# Side-chain replacements in a nanobody directed at a DUF1659 protein

The target was a DUF1659 domain-containing protein from Eubacteriales.

Target sequence, possibly a single domain: MVLESREFPSALQLVYDMGTDGDGKKITRRRSYSNVKPDAVDQDLYDVAITLIGLQTNVANQILVNEKTELVNV

Starting nanobody, numbered sequentially along the chain: QVQLQESGGGLVQAGGSLRLSCAASGSTSGINVMGWYRQAPGKEREFVAGIESDGDTNYADSVKGRFTISRDNDTVYLQMNSLKPEDTAVYYCAAVVLLFTGSPPFAFYWGQGTQVTVSS

This is the structural model for those sequences.
């Protein structure tokens, strides 16, 4: 039996700065773009993120890639 | 490929309304973002409004509360109310397909533009 790693589709997430509330607490908004192929390279994901940021007026604090891997004994 | 065709521009008096339409054709199932930009004479092209495939909307501060972007399948609309002379510009429809691979890993498409003129 061989342990296999099975990659799930990734998600690109952008975390936007939405300012502060009346108590000075930072307000953020997350936008998630799913179905990113497992073989996408980070530079391409970054270039997509920069393009998306340029299509709106809020400032992005973070550009994140969420990855999941299933471990299966076959 | 995606083709974009704008319509609905014209001459209107200040305080009036116009509704712009942008029909997308071709390989439209991959479009992630559609939006409107405008360019007045002697000025740089500026973002007006955008709508993502899940219905999330964004607006430039100068148009918030007056303009509304909406989408019906492959057609995007810009309802422009309370128009001011400073809204006079050529309005361009744009569409973006996210590829996540390639150089560049996205495709950007523009329409030909439609003139909006707001008289005082």

All structures and outcomes described here come from computation, and no affinity was measured.

## 1. F100->G

In the binder's CDR3, F100 lay against target residues L12, V36, L45 and V48. The F100->G variant was predicted to lose affinity relative to its parent, the best design so far. It could not be placed reliably on the target. Glycine has no side chain, so the loss probably reflected a hydrophobic patch left uncovered.

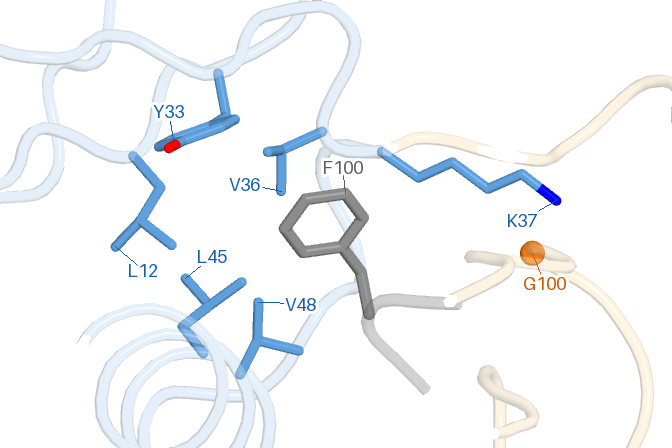
F100->G laid onto the parent's pose near target L12, V36, L45 and V48, with the old side chain gray, the new one orange and target residues blue. Here and below, any dashes link polar atoms that lie close in one sampled model; the description keeps to bonds found in a majority of the models.

## 2. T101->A

The neighbouring CDR3 residue, T101, rested on A40 in a target loop. With T101->A in place, the target was predicted to be engaged about as well as by the parent, which was retained. The alanine only grazed target D44, suggesting that the threonine's contact contributed little.

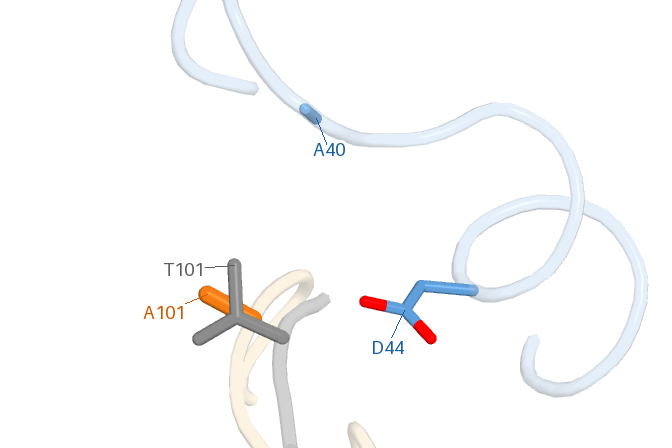
T101->A beside target A40 and D44.

## 3. P105->Y

P105, also in CDR3, sat against the target's helical residues D44, D47 and V48. The P105->Y variant was expected to bind more weakly than the parent and was set aside. Its pose was uncertain, but a large aromatic ring may have been hard to fit where the compact proline approached the helix.

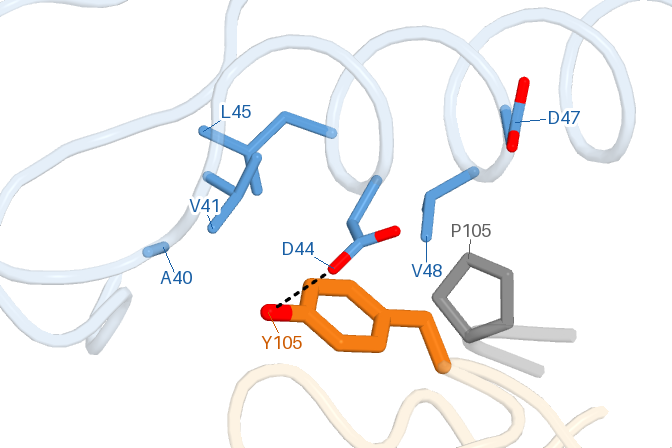
P105->Y with target D44, D47 and V48.

## 4. V96->Y

Near the start of CDR3, V96 touched the target's helical L55. Carrying V96->Y, the modelled complex appeared less stable than the parent's, and the replacement was dropped. No dependable pose emerged. Tyrosine is much longer than valine and may have crowded this hydrophobic contact.

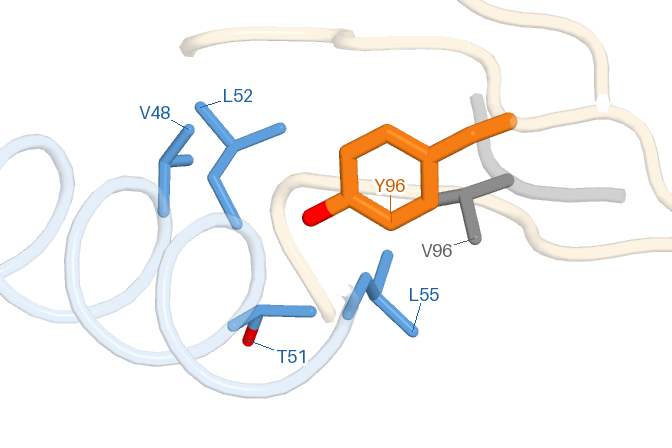
V96->Y near target V48, T51, L52 and L55.

## 5. F100->K

This design put lysine in place of the binder's F100, whose ring met target L12, V36, L45 and V48. The F100->K variant lost predicted affinity and was discarded. Its placement was unresolved, although a charged amine would plausibly be costly to bury among these nonpolar side chains.

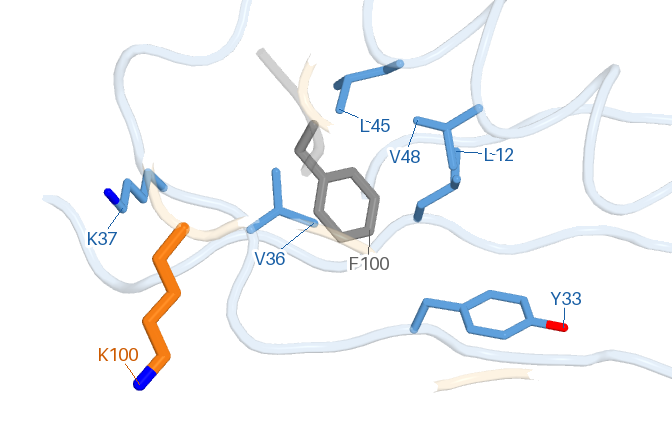
F100->K superimposed on the parent's pose, amid target L12, V36, L45 and V48.

## 6. F106->Y

F106 in CDR3 covered D47, V48 and T51 on the target helix. With F106->Y, predicted engagement of the target matched the parent's, and phenylalanine was kept. The tyrosine retained only the contact with T51. This partly polar surface seemed to accept a hydroxyl without rewarding it.

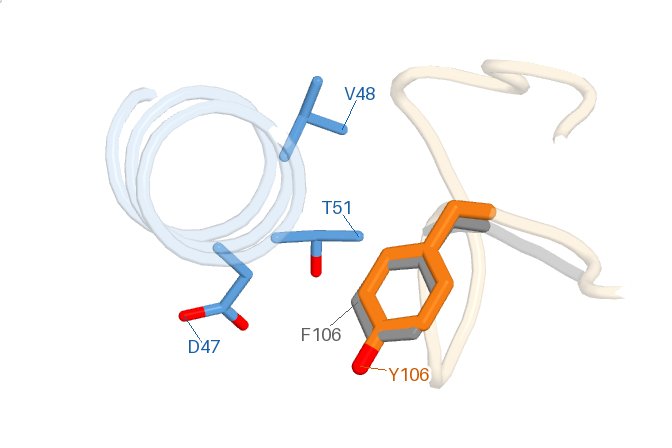
F106->Y alongside target D47, V48 and T51.

## 7. D56->S and L98->A

D56 in CDR2 formed salt bridges with the target's strand residues R29 and R31, while L98 in CDR3 contacted target Y33, V48 and L52. One would have expected the variant with D56->S and L98->A to bind more weakly than the parent, so neither was adopted. The model gave no trustworthy pose. Removing a complementary charge or trimming a hydrophobic side chain could each have been responsible.

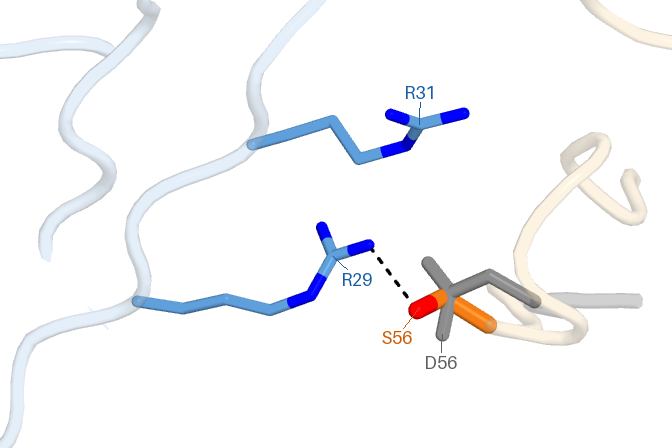
D56->S facing target R29 and R31.

## 8. T101->K

Here lysine replaced the binder's T101, which leaned on target A40. The computed complex carrying T101->K appeared about as stable as the parent's, and the parent stood. Because the pose was uncertain, no salt bridge to the nearby target aspartates could be inferred. Together with the alanine result, this suggested a permissive position.

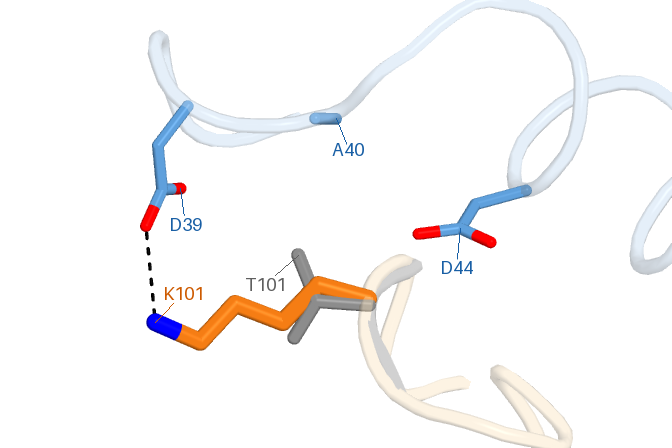
T101->K near target D39, A40 and D44.

## 9. D54->T and F106->Y

D54 in CDR2 made a salt bridge with target R31, and the binder's F106 lay on target D47, V48 and T51. The variant combining D54->T and F106->Y roughly kept its predicted affinity and was not taken forward. Its contacts could not be established. Since F106->Y alone had been neutral, the charge at position 54 seemed dispensable in this setting, perhaps because the binder's E52 and D56 could also pair with R31.

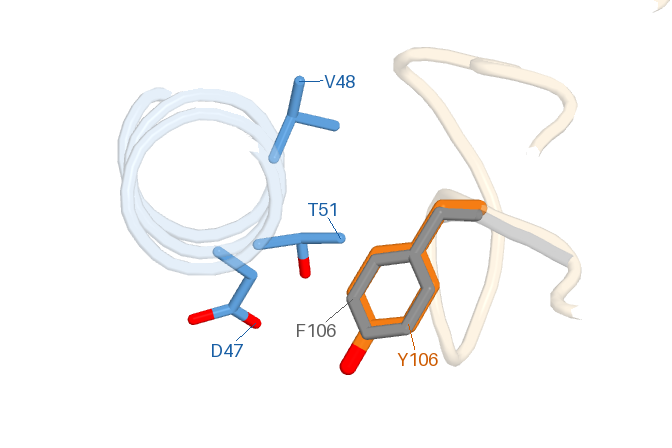
F106->Y with target D47, V48 and T51.

## 10. P105->S

Serine was substituted for the binder's P105, which adjoined target D44, D47 and V48. With P105->S in place, the target was predicted to be held about as well as by the parent, and proline remained. The pose was poorly defined. Set beside the tyrosine result, the outcome suggested that small size mattered more than the proline ring itself.

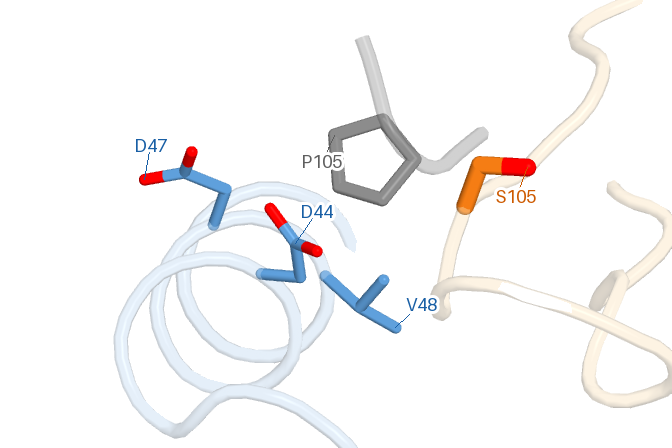
P105->S next to target D44, D47 and V48.

## 11. F108->L

F108, late in CDR3, pressed against target L55. The F108->L variant was expected to bind far more tightly and became the new parent.

The leucine still touched L55, but the surrounding contacts shifted. The binder's framework Y37 gained a hydrogen bond to the L55 backbone, while framework F47 lost contact with L55. In CDR2, N58 exchanged packing on target Q56 for a hydrogen bond, and E52 took over from D56 in packing against target R31. The smaller, aliphatic side chain may have let the nanobody settle more favorably around this end of the helix.

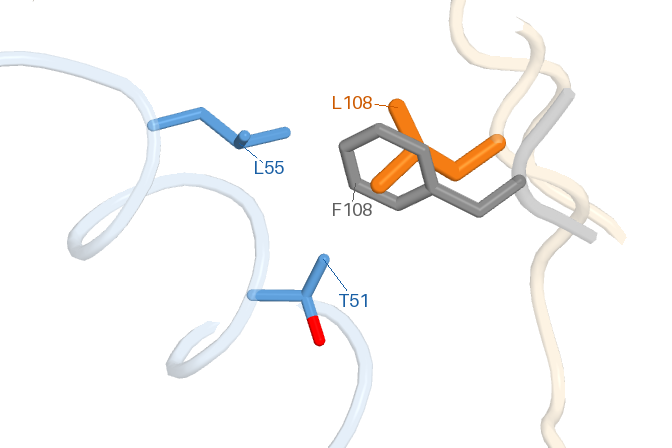
F108->L beside target T51 and L55.

## 12. D56->Y and P105->F

The binder's D56 was paired with target R29 and R31, and its P105 abutted target D44, D47 and V48. Carrying D56->Y and P105->F, the modelled complex appeared far less stable than the parent's, and both were rejected. No pose could be assigned with confidence. The design removed an acid facing arginines and again put an aromatic ring at position 105; either or both may have caused the loss.

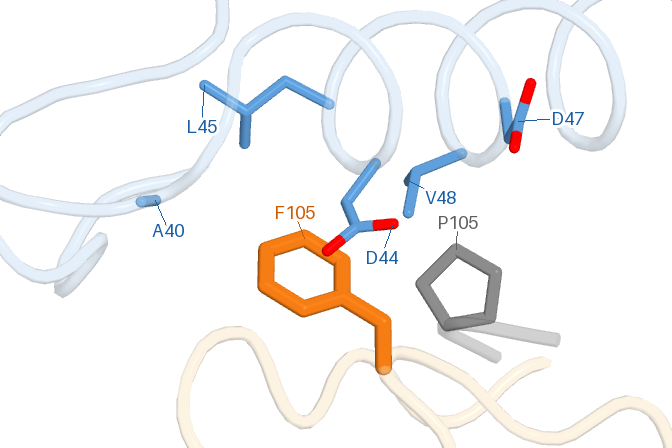
P105->F near target D44, L45, D47 and V48.

## 13. D54->I

This replacement concerned the binder's D54, a salt-bridge partner of target R31. The D54->I variant was predicted to lose affinity, so aspartate stayed. Isoleucine made no lasting contact with the target. The binder's D56 also lost its salt bridge to R29, although its T57 gained a backbone hydrogen bond to R31. As threonine had been tolerated in an earlier parent, the cost may have come from a wholly nonpolar group disturbing this polar region, more than from charge loss alone.

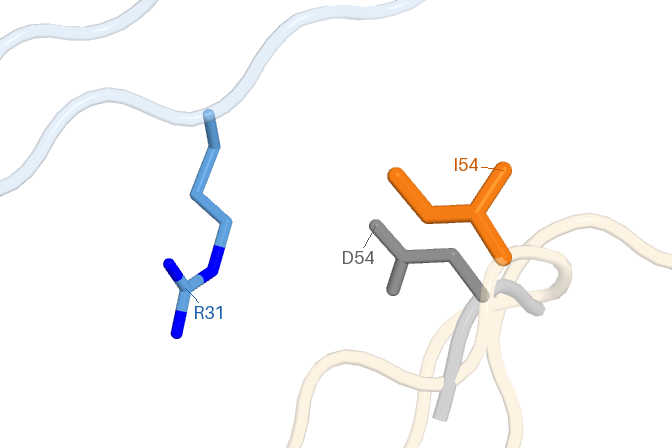
D54->I beside target R31.

## 14. D54->N and F100->Y

In the parent, D54 paired with target R31, and F100 occupied the patch formed by target L12, V36, L45 and V48. With D54->N and F100->Y, predicted engagement was far poorer, and the parent was kept. The variant had no well-defined pose. A buried tyrosine hydroxyl without a partner was one possible cause, but its effect could not be separated from that of the neutralized aspartate.

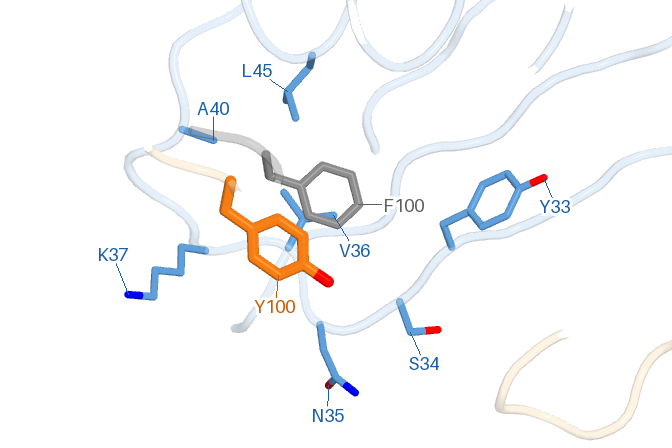
F100->Y near target Y33, N35, V36, K37 and L45.

## 15. F106->Y

F106->Y was revisited in the parent containing L108, where F106 touched target V48 and T51. The variant was expected to bind about as tightly as that parent and was not retained. Tyrosine preserved both contacts and added a hydrogen bond to T51, while the binder's T57 gained a backbone hydrogen bond to target R29. These bonds brought no evident benefit, possibly because they merely replaced bonds to water.

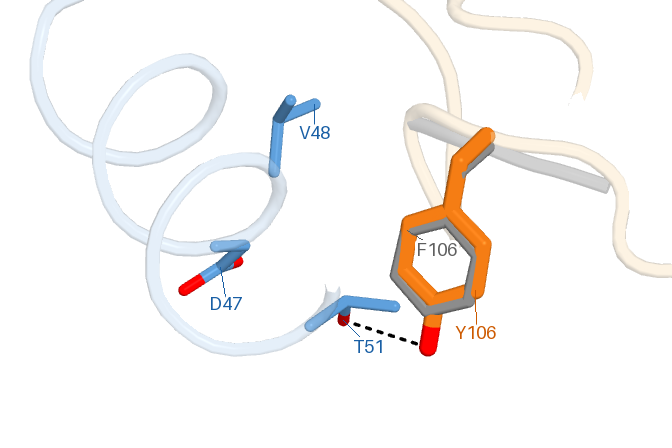
F106->Y against target D47, V48 and T51.

## 16. F100->W

Tryptophan was introduced in place of the binder's F100, which contacted target L12, V36, L45 and V48. Carrying F100->W, the predicted complex appeared more stable, and this design became the parent.

The indole kept those contacts and extended to target Y33, N35 and K37. W100 also formed a hydrogen bond with the N35 backbone. Tryptophan probably suited the site because it covered more of the hydrophobic surface while offering an NH donor to the adjoining loop.

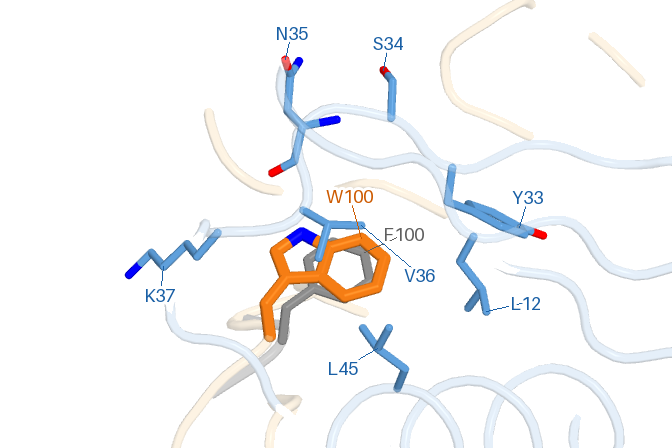
F100->W among target L12, Y33, N35, V36, K37 and L45.

## 17. T57->Y

The binder's T57, in CDR2, made only glancing contact with target R29. The T57->Y variant essentially kept its predicted affinity, leaving the parent unchanged. Y57 formed a hydrogen bond to R29 through its backbone. Such a bond needs no particular side chain, which may explain why the ring made little difference.

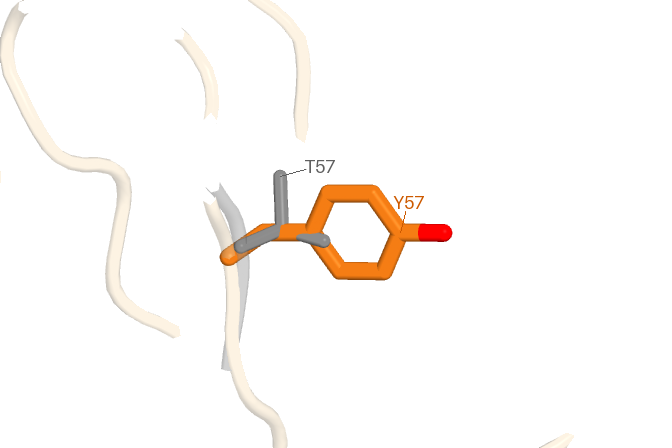
T57->Y, with no target residue near enough to be drawn.

## 18. L99->G and W100->R

In CDR3, L99 just brushed target K37, whereas W100 spanned the hydrophobic patch and bonded to the backbone of target N35. With L99->G and W100->R, the target was predicted to be engaged far less well, and the pair was discarded. The binding geometry was unresolved. A charge in the patch was a plausible cause, given the earlier lysine result, but glycine might also have loosened the loop.

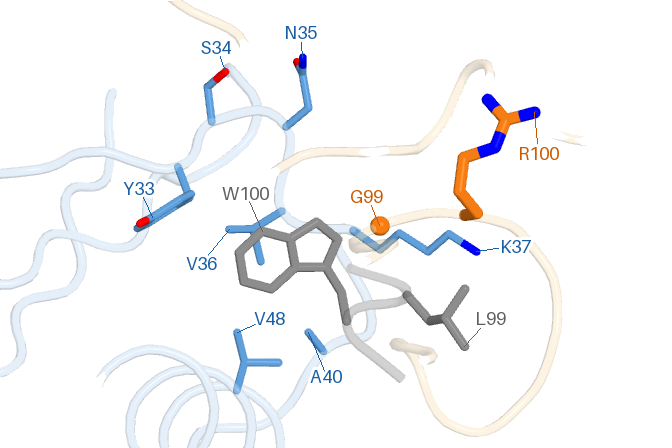
L99->G and W100->R laid onto the parent's pose near target Y33, N35, V36, K37 and V48.

## 19. N32->V and L98->I

N32 in CDR1 had no persistent contact with the target, while L98 in CDR3 touched target Y33, V48 and L52. The variant with N32->V and L98->I was expected to bind more tightly than the parent, and both replacements were kept.

V32 now lay against Y33. I98 retained Y33 and V48 but released L52, which the binder's V96 picked up. Better nonpolar coverage of Y33 and repacking along the helix could both have helped; neither replacement was tested alone.

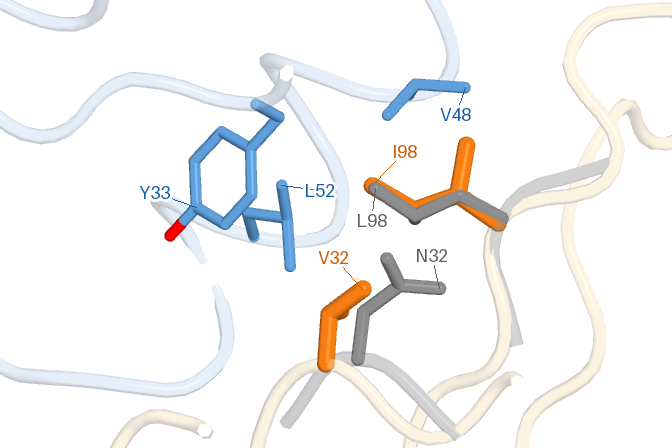
N32->V and L98->I around target Y33, V48 and L52.

## What the predictions favor against this target

The best design combined N32->V, L98->I, F100->W and F108->L. It was predicted to bind far better than the starting nanobody, although its modelled interface was only moderately certain.

Its sequence was: QVQLQESGGGLVQAGGSLRLSCAASGSTSGIVVMGWYRQAPGKEREFVAGIESDGDTNYADSVKGRFTISRDNDTVYLQMNSLKPEDTAVYYCAAVVILWTGSPPFALYWGQGTQVTVSS

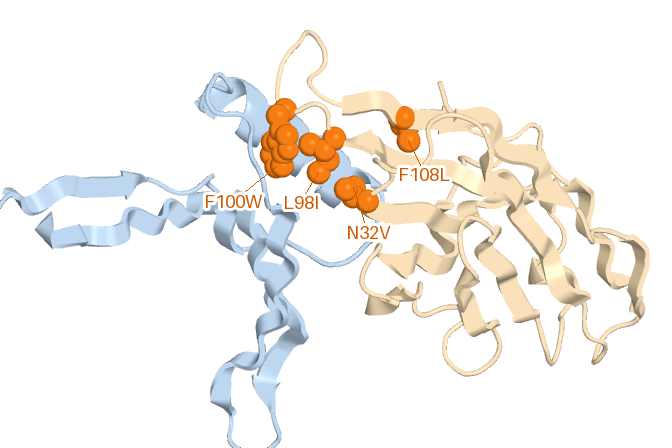
The final complex, with the target pale blue, the binder pale orange and side chains differing from the start shown as orange spheres.

The predictions favored a large hydrophobic anchor at binder position 100, facing target L12, V36, L45 and V48. Tryptophan, which also bonded to the N35 backbone, served best. Glycine and lysine were unfavorable, as were the double replacements containing tyrosine or arginine.

Around target Y33, V48, L52 and L55, the models preferred aliphatic side chains of moderate size: the binder's V32, V96, I98 and L108. Leucine at 108 gave the clearest predicted gain from a single replacement, with framework Y37 bonding to the target's L55 backbone. Position 105 suited a small residue, and 106 accepted phenylalanine or tyrosine. Tyrosine at 96 or 105 was disfavored.

Opposite target R29 and R31, the best model retained the acidic E52 and D56, although their importance was never tested in isolation. Binder position 54 appeared to tolerate threonine but not isoleucine, and positions 57 and 101 were indifferent to the replacements tried. Overall, the predictions favored filling the hydrophobic patch, avoiding excess bulk against the helix and keeping a polar, acidic surface opposite the arginines.